Target, the bacterial chemotaxis protein CheW from Pseudomonadota: MALFVEFQIANDGYLLAATQVVQVLPLVDIKRIPRAPAGVAGVINYHGESVPVVDLSELATGEPAARNLSTRLILVRYPDRTARERLLGVIAEKVTQTVRRESTDFVATGVASDAASYLGPVCTADGRLLQRVEVHKLLTADVSDVLFRQPEEDSWSSPESKHC

Starting minibinder, 87 residues: NEEDKEDFRLILLVFILNNFPYPTREAVEEGLEKIREFLRKQNGNDIDARLLDAEEDKEEGTITLTFEVIYKGKTYEVTVTIYLYFQ

A model of the two together, with the target as the first chain:
Amino acid sequence: MALFVEFQIANDGYLLAATQVVQVLPLVDIKRIPRAPAGVAGVINYHGESVPVVDLSELATGEPAARNLSTRLILVRYPDRTARERLLGVIAEKVTQTVRRESTDFVATGVASDAASYLGPVCTADGRLLQRVEVHKLLTADVSDVLFRQPEEDSWSSPESKHC
Amino acid sequence: NEEDKEDFRLILLVFILNNFPYPTREAVEEGLEKIREFLRKQNGNDIDARLLDAEEDKEEGTITLTFEVIYKGKTYEVTVTIYLYFQ
Repeated sequence: MALFVEFQIANDGYLLAATQVVQVLPLVDIKRIPRAPAGVAGVINYHGESVPVVDLSELATGEPAARNLSTRLILVRYPDRTARERLLGVIAEKVTQTVRRESTDFVATGVASDAASYLGPVCTADGRLLQRVEVHKLLTADVSDVLFRQPEEDSWSSPESKHC
Repeated sequence: NEEDKEDFRLILLVFILNNFPYPTREAVEEGLEKIREFLRKQNGNDIDARLLDAEEDKEEGTITLTFEVIYKGKTYEVTVTIYLYFQ
């Protein structure tokens, strides 16, 4: 029995695994990144660390999340392509409930989109159809590399290796 | 176990965010039966809770709540940080 956080996109219910959640923050003004990829809302400063933020409503529908009281910025653990654990902010609407479900409660939808590959299987809770969001699939490799670039990758041609 | 402790933290965090605009000690104590009911909905009836501490940090804009959760005879000290606003 695993725990999930429930949220909404366009009045449809979704689930985020609780094991991936670090903190839930109120929605704040977010510093925009010039020419950011679609769905990237910007960055915040979380205890001295720059944390990139994506808007789930924008990723799924092209429209940003409504700025309602229950719209939250969820901090999640995100594995970058080197499997290093990073912080990623996720804007989500109606972050109001938790749900316990077993893996066998989820059923594949049979409907897939390349643009929405982060959408996983569905379950039902209290008559609500809920779809799991797969955090590790939220960003394409290209976007992940841009948002979580490491200083060492910018200097892969070290002077020492070229002299040998 | 540590997985149970983290589950309790998140359950409490989501519930308090949505039911307590200002989760002072007094407000949380008054609502403690609703908190227990929500914990039991998620974890079964062999769970209880009480508030040990509530500390506001006005500089950070947070309230930190410390709960004692008793689950299947084991005691957990669960700390929940509520951001009233983020600076």

The site lay mostly on CheW's strands. The binder's first helix crossed target Leu3, Val5, Val21, Val24 and Thr96 to Thr98, while its second helix met Thr98 and Arg100. Its third strand and the following loop ran along target Gln23 to Pro26 and reached Asn45 to His47. All structures and effects on binding described here were computed, not measured.

Round 1 made the replacement T81V, and predicted affinity improved over the starting design. In the binder's third strand, valine kept threonine's backbone hydrogen bond to target Gln23. The unchanged contact did not explain the gain. Val81 was carried forward.

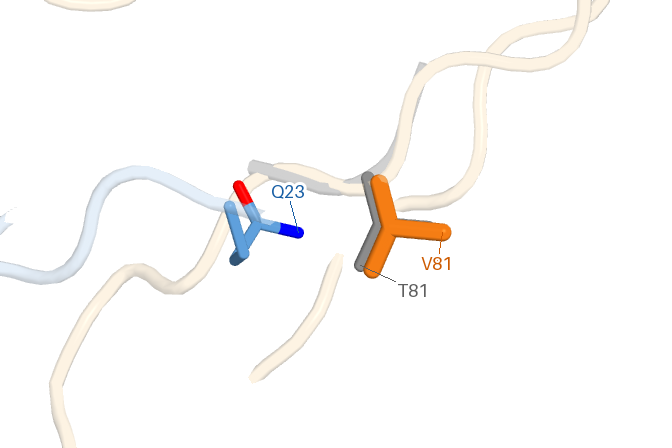
T81V beside target Gln23, with the old side chain gray, the new one orange and target residues blue. Dashes in these pictures mark polar contacts in a single prediction; the text goes by what most predictions agree on, which may be fewer bonds.

In round 2, the variant with D7T, I11D, L17E and N18Q was predicted to associate far less readily than the best design so far. No reliable bound arrangement emerged. The original first-helix residues had supplied a salt bridge to target Arg100, packing on Leu3 and Val24, and hydrogen bonds to Arg72 and Val95. Putting carboxylates on a hydrophobic face was a plausible cause, but no single replacement could be blamed.

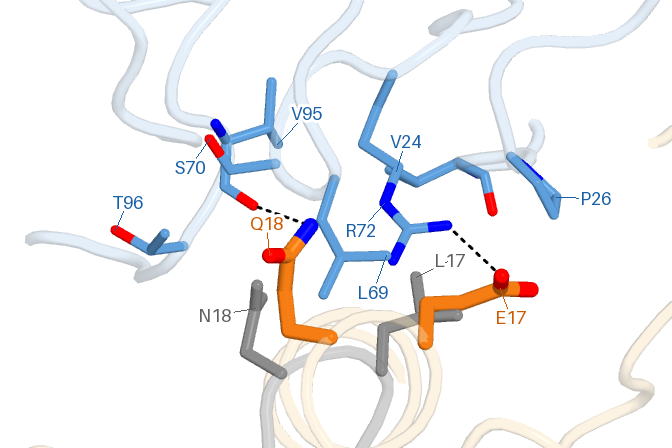
N18Q and L17E near target Val24, Arg72, Val95 and Thr96.

What L13F with Q42A produced in round 3 was much weaker predicted binding. Binder residue 13 shifted from target Val24 to Gln23, and binder Arg9 lost its hydrogen bond to Val22. In the second helix, alanine kept the backbone bond to target Arg100 but gave up glutamine's packing and hydrogen bonds at Thr98. Either replacement could have been responsible.

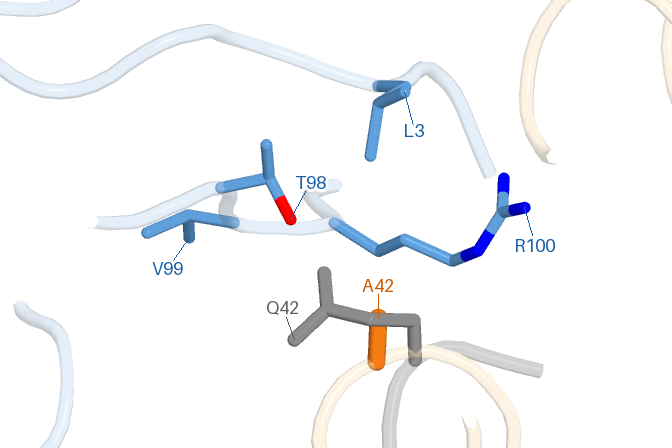
Q42A near target Thr98, Val99 and Arg100.

With L17M and N18D in round 4, predicted affinity rose above that of the best design so far. Leucine had packed only on target Val24, whereas the longer, flexible methionine also reached Leu25, Pro26 and Arg72, keeping the backbone bond to Arg72. Aspartate stayed against target Thr96 but lost asparagine's hydrogen bonds to Arg72 and Val95. Both replacements were kept.

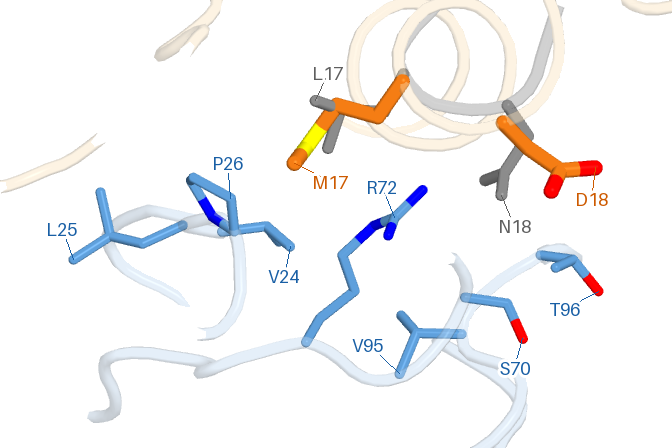
L17M and N18D among target Val24, Leu25, Pro26, Arg72 and Thr96.

Round 5's Q42F variant was expected to bind less readily. Phenylalanine lay against target Thr98 and Arg100 without glutamine's hydrogen bonds to Thr98, and binder Leu10 lost contact with target Leu3 and Val5. The rigid ring may have been too bulky to let the neighboring helix settle.

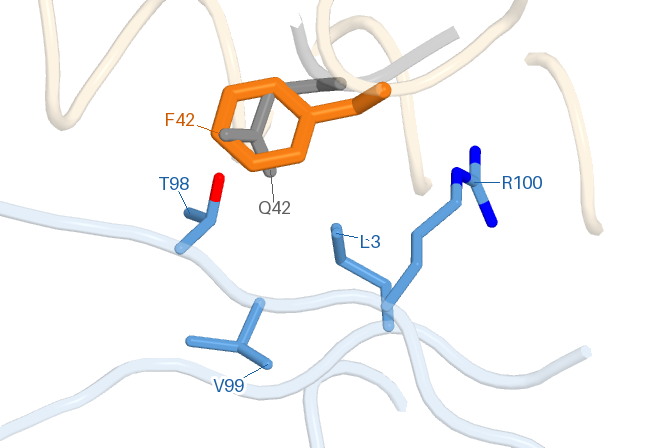
Q42F near target Leu3, Thr98 and Arg100.

Round 6 combined D18N, V81I, Y85F and F86V, leaving predicted binding essentially unaltered. Binder Asn18 regained its hydrogen bonds, Ile81 kept the backbone bond, and residue 85 still only grazed target Pro26. In the loop, the smaller Val86 held target Leu25 and Val28 but no longer reached Ile44, Asn45 or Tyr46. Gains and losses may have cancelled, and none of the replacements was kept.

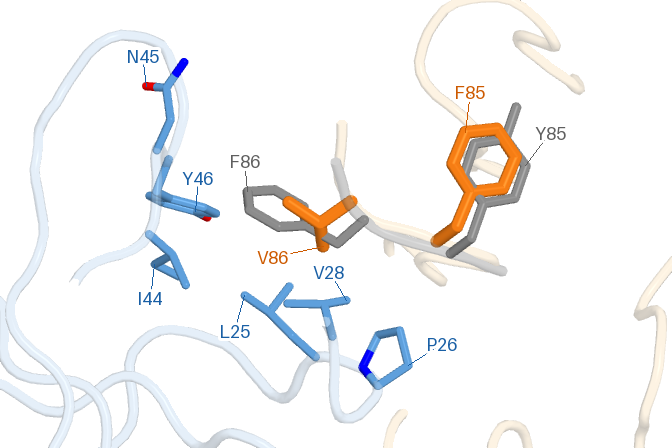
F86V and Y85F near target Leu25, Pro26, Val28 and Ile44 to Tyr46.

For E3R, F38E, K41R and Q42N in round 7, modelled affinity improved over the best design so far. Binder Arg3 and Arg41 made contact where their predecessors had made none steadily, the first packing on target Thr19 and the second hydrogen bonding to the Thr98 backbone. The shorter Asn42 still bonded to target Thr98 and Arg100, while residue 38 stayed marginal. Binder Val14 also gained contact with target Val5. The credit belonged to the set, which was carried forward whole.

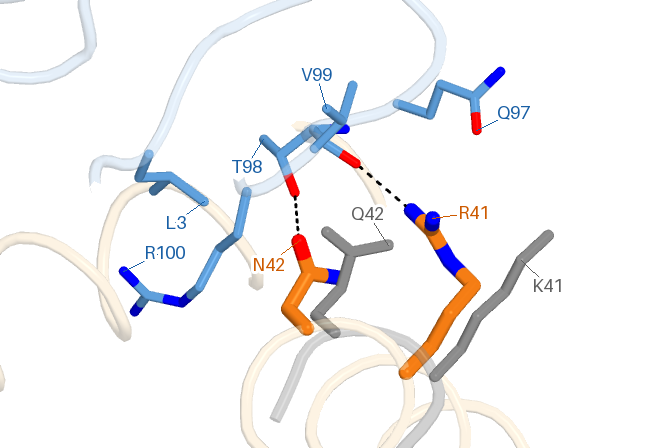
Q42N and K41R along target Gln97 to Arg100.

In round 8, the variant carrying R9K and Y83F was predicted to associate about as readily as the best design so far, which stayed in place. Lysine lost arginine's hydrogen bond to the target Val22 backbone. Phenylalanine, lacking the hydroxyl, lost the bond to target His47 but still packed on Gln23, Leu25 and Pro26. Both bonds therefore appeared dispensable.

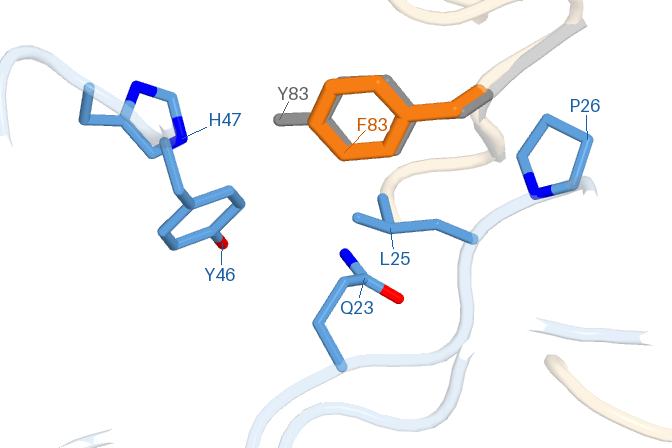
Y83F beside target Gln23, Leu25, Pro26 and His47.

What L13Q and V81T yielded in round 9 was little change in computed binding, and neither was adopted. Binder Gln13 remained against target Val24 and added hydrogen bonds to its backbone and to Gln23. Thr81 lost the backbone bond to target Gln23, so one change may have offset the other.

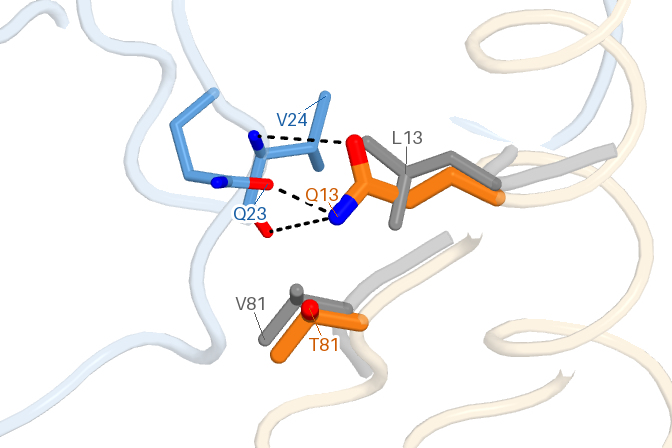
L13Q and V81T beside target Gln23 and Val24.

Predicted affinity was retained with L10I in round 10, and leucine stayed. In the first helix, isoleucine kept the hydrophobic contacts with target Leu3, Ala18 and Val21 but missed Val5, apparently at little cost.

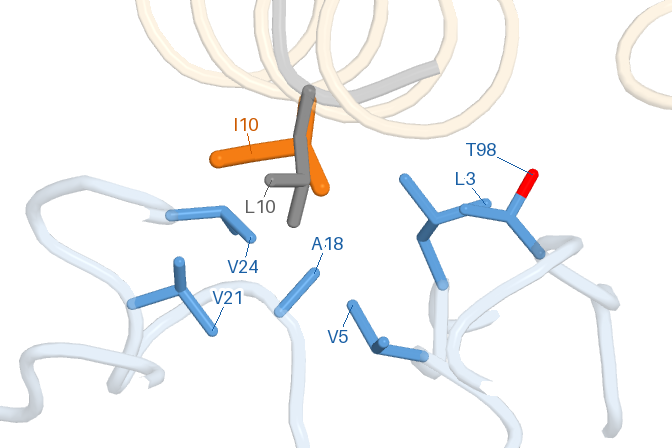
L10I among target Leu3, Val5, Ala18 and Val21.

Round 11's R3K variant was expected to bind about as readily as the best design so far and was not kept. Lysine gave up arginine's packing on target Thr19 and sat near the similarly charged Arg100. This suggested that the Thr19 contact contributed little.

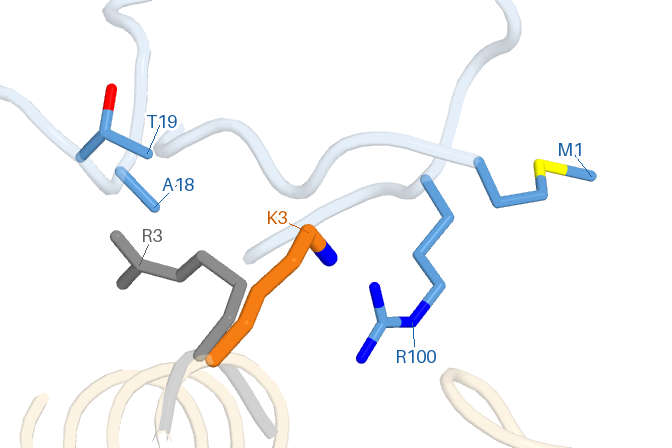
R3K near target Thr19 and Arg100.

N42L with Q87L, in round 12, produced roughly unaltered predicted binding and was set aside. Binder Leu42 traded asparagine's hydrogen bond to target Thr98 for packing along Thr98, Val99 and Arg100, keeping the backbone bond. Residue 87 only brushed target Asn45 either way. A medium-sized nonpolar side chain thus seemed able to stand in for the amide at 42.

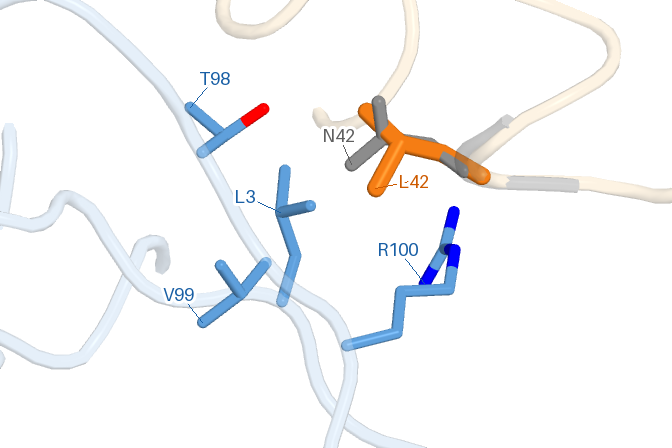
N42L against target Thr98, Val99 and Arg100.

With L84I and Q87T in round 13, computed affinity held level, and neither was retained. Both sat in the binder's terminal loop, where residue 84 still hardly met target Pro26 and Thr87 lost a faint contact with Asn45. There was little interaction to gain or lose.

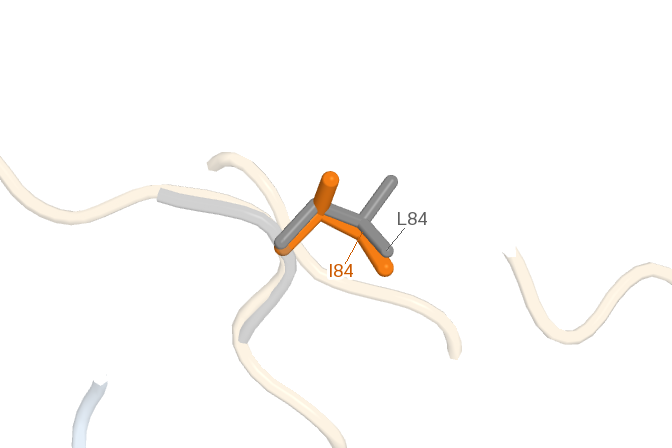
L84I, with no target residue close enough to be drawn.

In round 14, the D18N variant was predicted to associate about as readily as the best design so far, so aspartate stayed. Asparagine restored the hydrogen bonds to target Arg72 and Val95, while binder Met17 lost its backbone bond to Arg72. This even result pointed to methionine as the likelier source of round 4's gain.

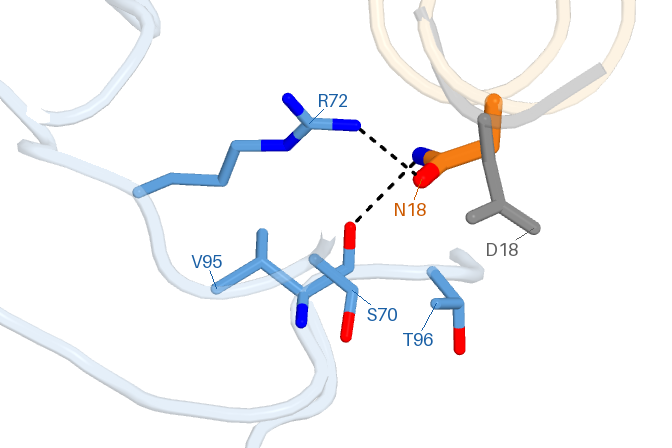
D18N near target Arg72, Val95 and Thr96.

What L10Y, V14I, M17F and E38N produced in round 15 was weaker predicted binding. Binder Tyr10 added hydrogen bonds to the backbone of target Ala18 and Val21 but lost Val5. Ile14 and Phe17 kept their predecessors' partners, and Asn38 made no lasting contact. Binder Arg3, Arg9 and Leu13 each lost an interaction, suggesting that the combined bulk had shifted the first helix.

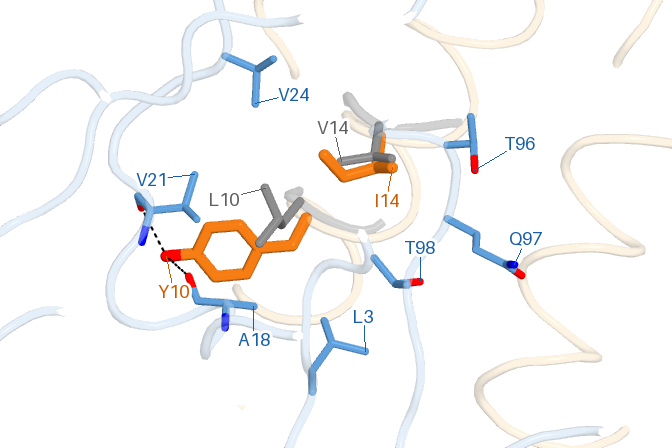
L10Y and V14I near target Leu3, Ala18, Val21 and Thr96 to Thr98.

For L10V in round 16, modelled affinity was about the same, and leucine was kept. The shorter valine held target Ala18 and Val21 but lost Leu3 and Val5. New contacts from binder Arg9 to the target Val21 backbone and from Val14 to Val95 may have compensated.

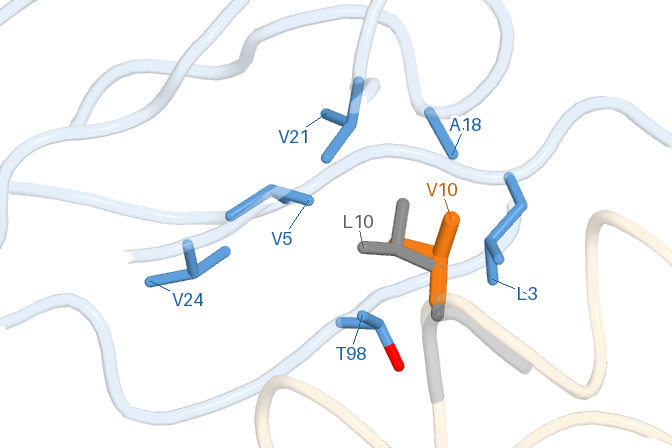
L10V among target Leu3, Val5, Ala18 and Val21.

The best design overall came from round 7 and carried E3R, L17M, N18D, F38E, K41R, Q42N and T81V. Its interface was modelled with confidence, and it was predicted to bind far better than the start.

Final sequence: NERDKEDFRLILLVFIMDNFPYPTREAVEEGLEKIREELRRNNGNDIDARLLDAEEDKEEGTITLTFEVIYKGKTYEVTVVIYLYFQ

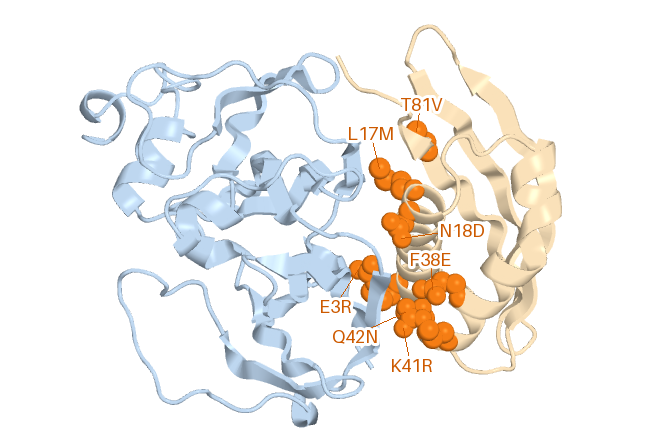
The final complex, with the target pale blue, the binder pale orange and side chains that differ from the start as orange spheres.

For this target, the predictions favored a largely hydrophobic face on the binder's first helix: leucine, isoleucine or valine at 10 against target Ala18 and Val21, aliphatic residues at 11 and 14 over Leu3 and Thr96 to Thr98, and methionine at 17 spanning Val24 to Pro26 and Arg72. Binder Asp7 paired with target Arg100, although its contribution was never isolated.

In the second helix, they favored a medium-sized side chain at 42, amide or aliphatic, with Arg41 and Asn43 bonding to target Thr98 and Arg100. In the third strand, they favored valine at 81 beside target Gln23 and kept an aromatic ring at 83 over Leu25 and Pro26. Binder positions 3, 9, 18 and 84 to 87 tolerated the changes that left predicted binding level, and extra hydrogen bonds did not reliably help. The predictions argued against phenylalanine at 42 and, from combined replacements only, against pairing Phe13 with Ala42, enlarging several first-helix side chains at once, or putting acids at 11 and 17 while removing Asp7.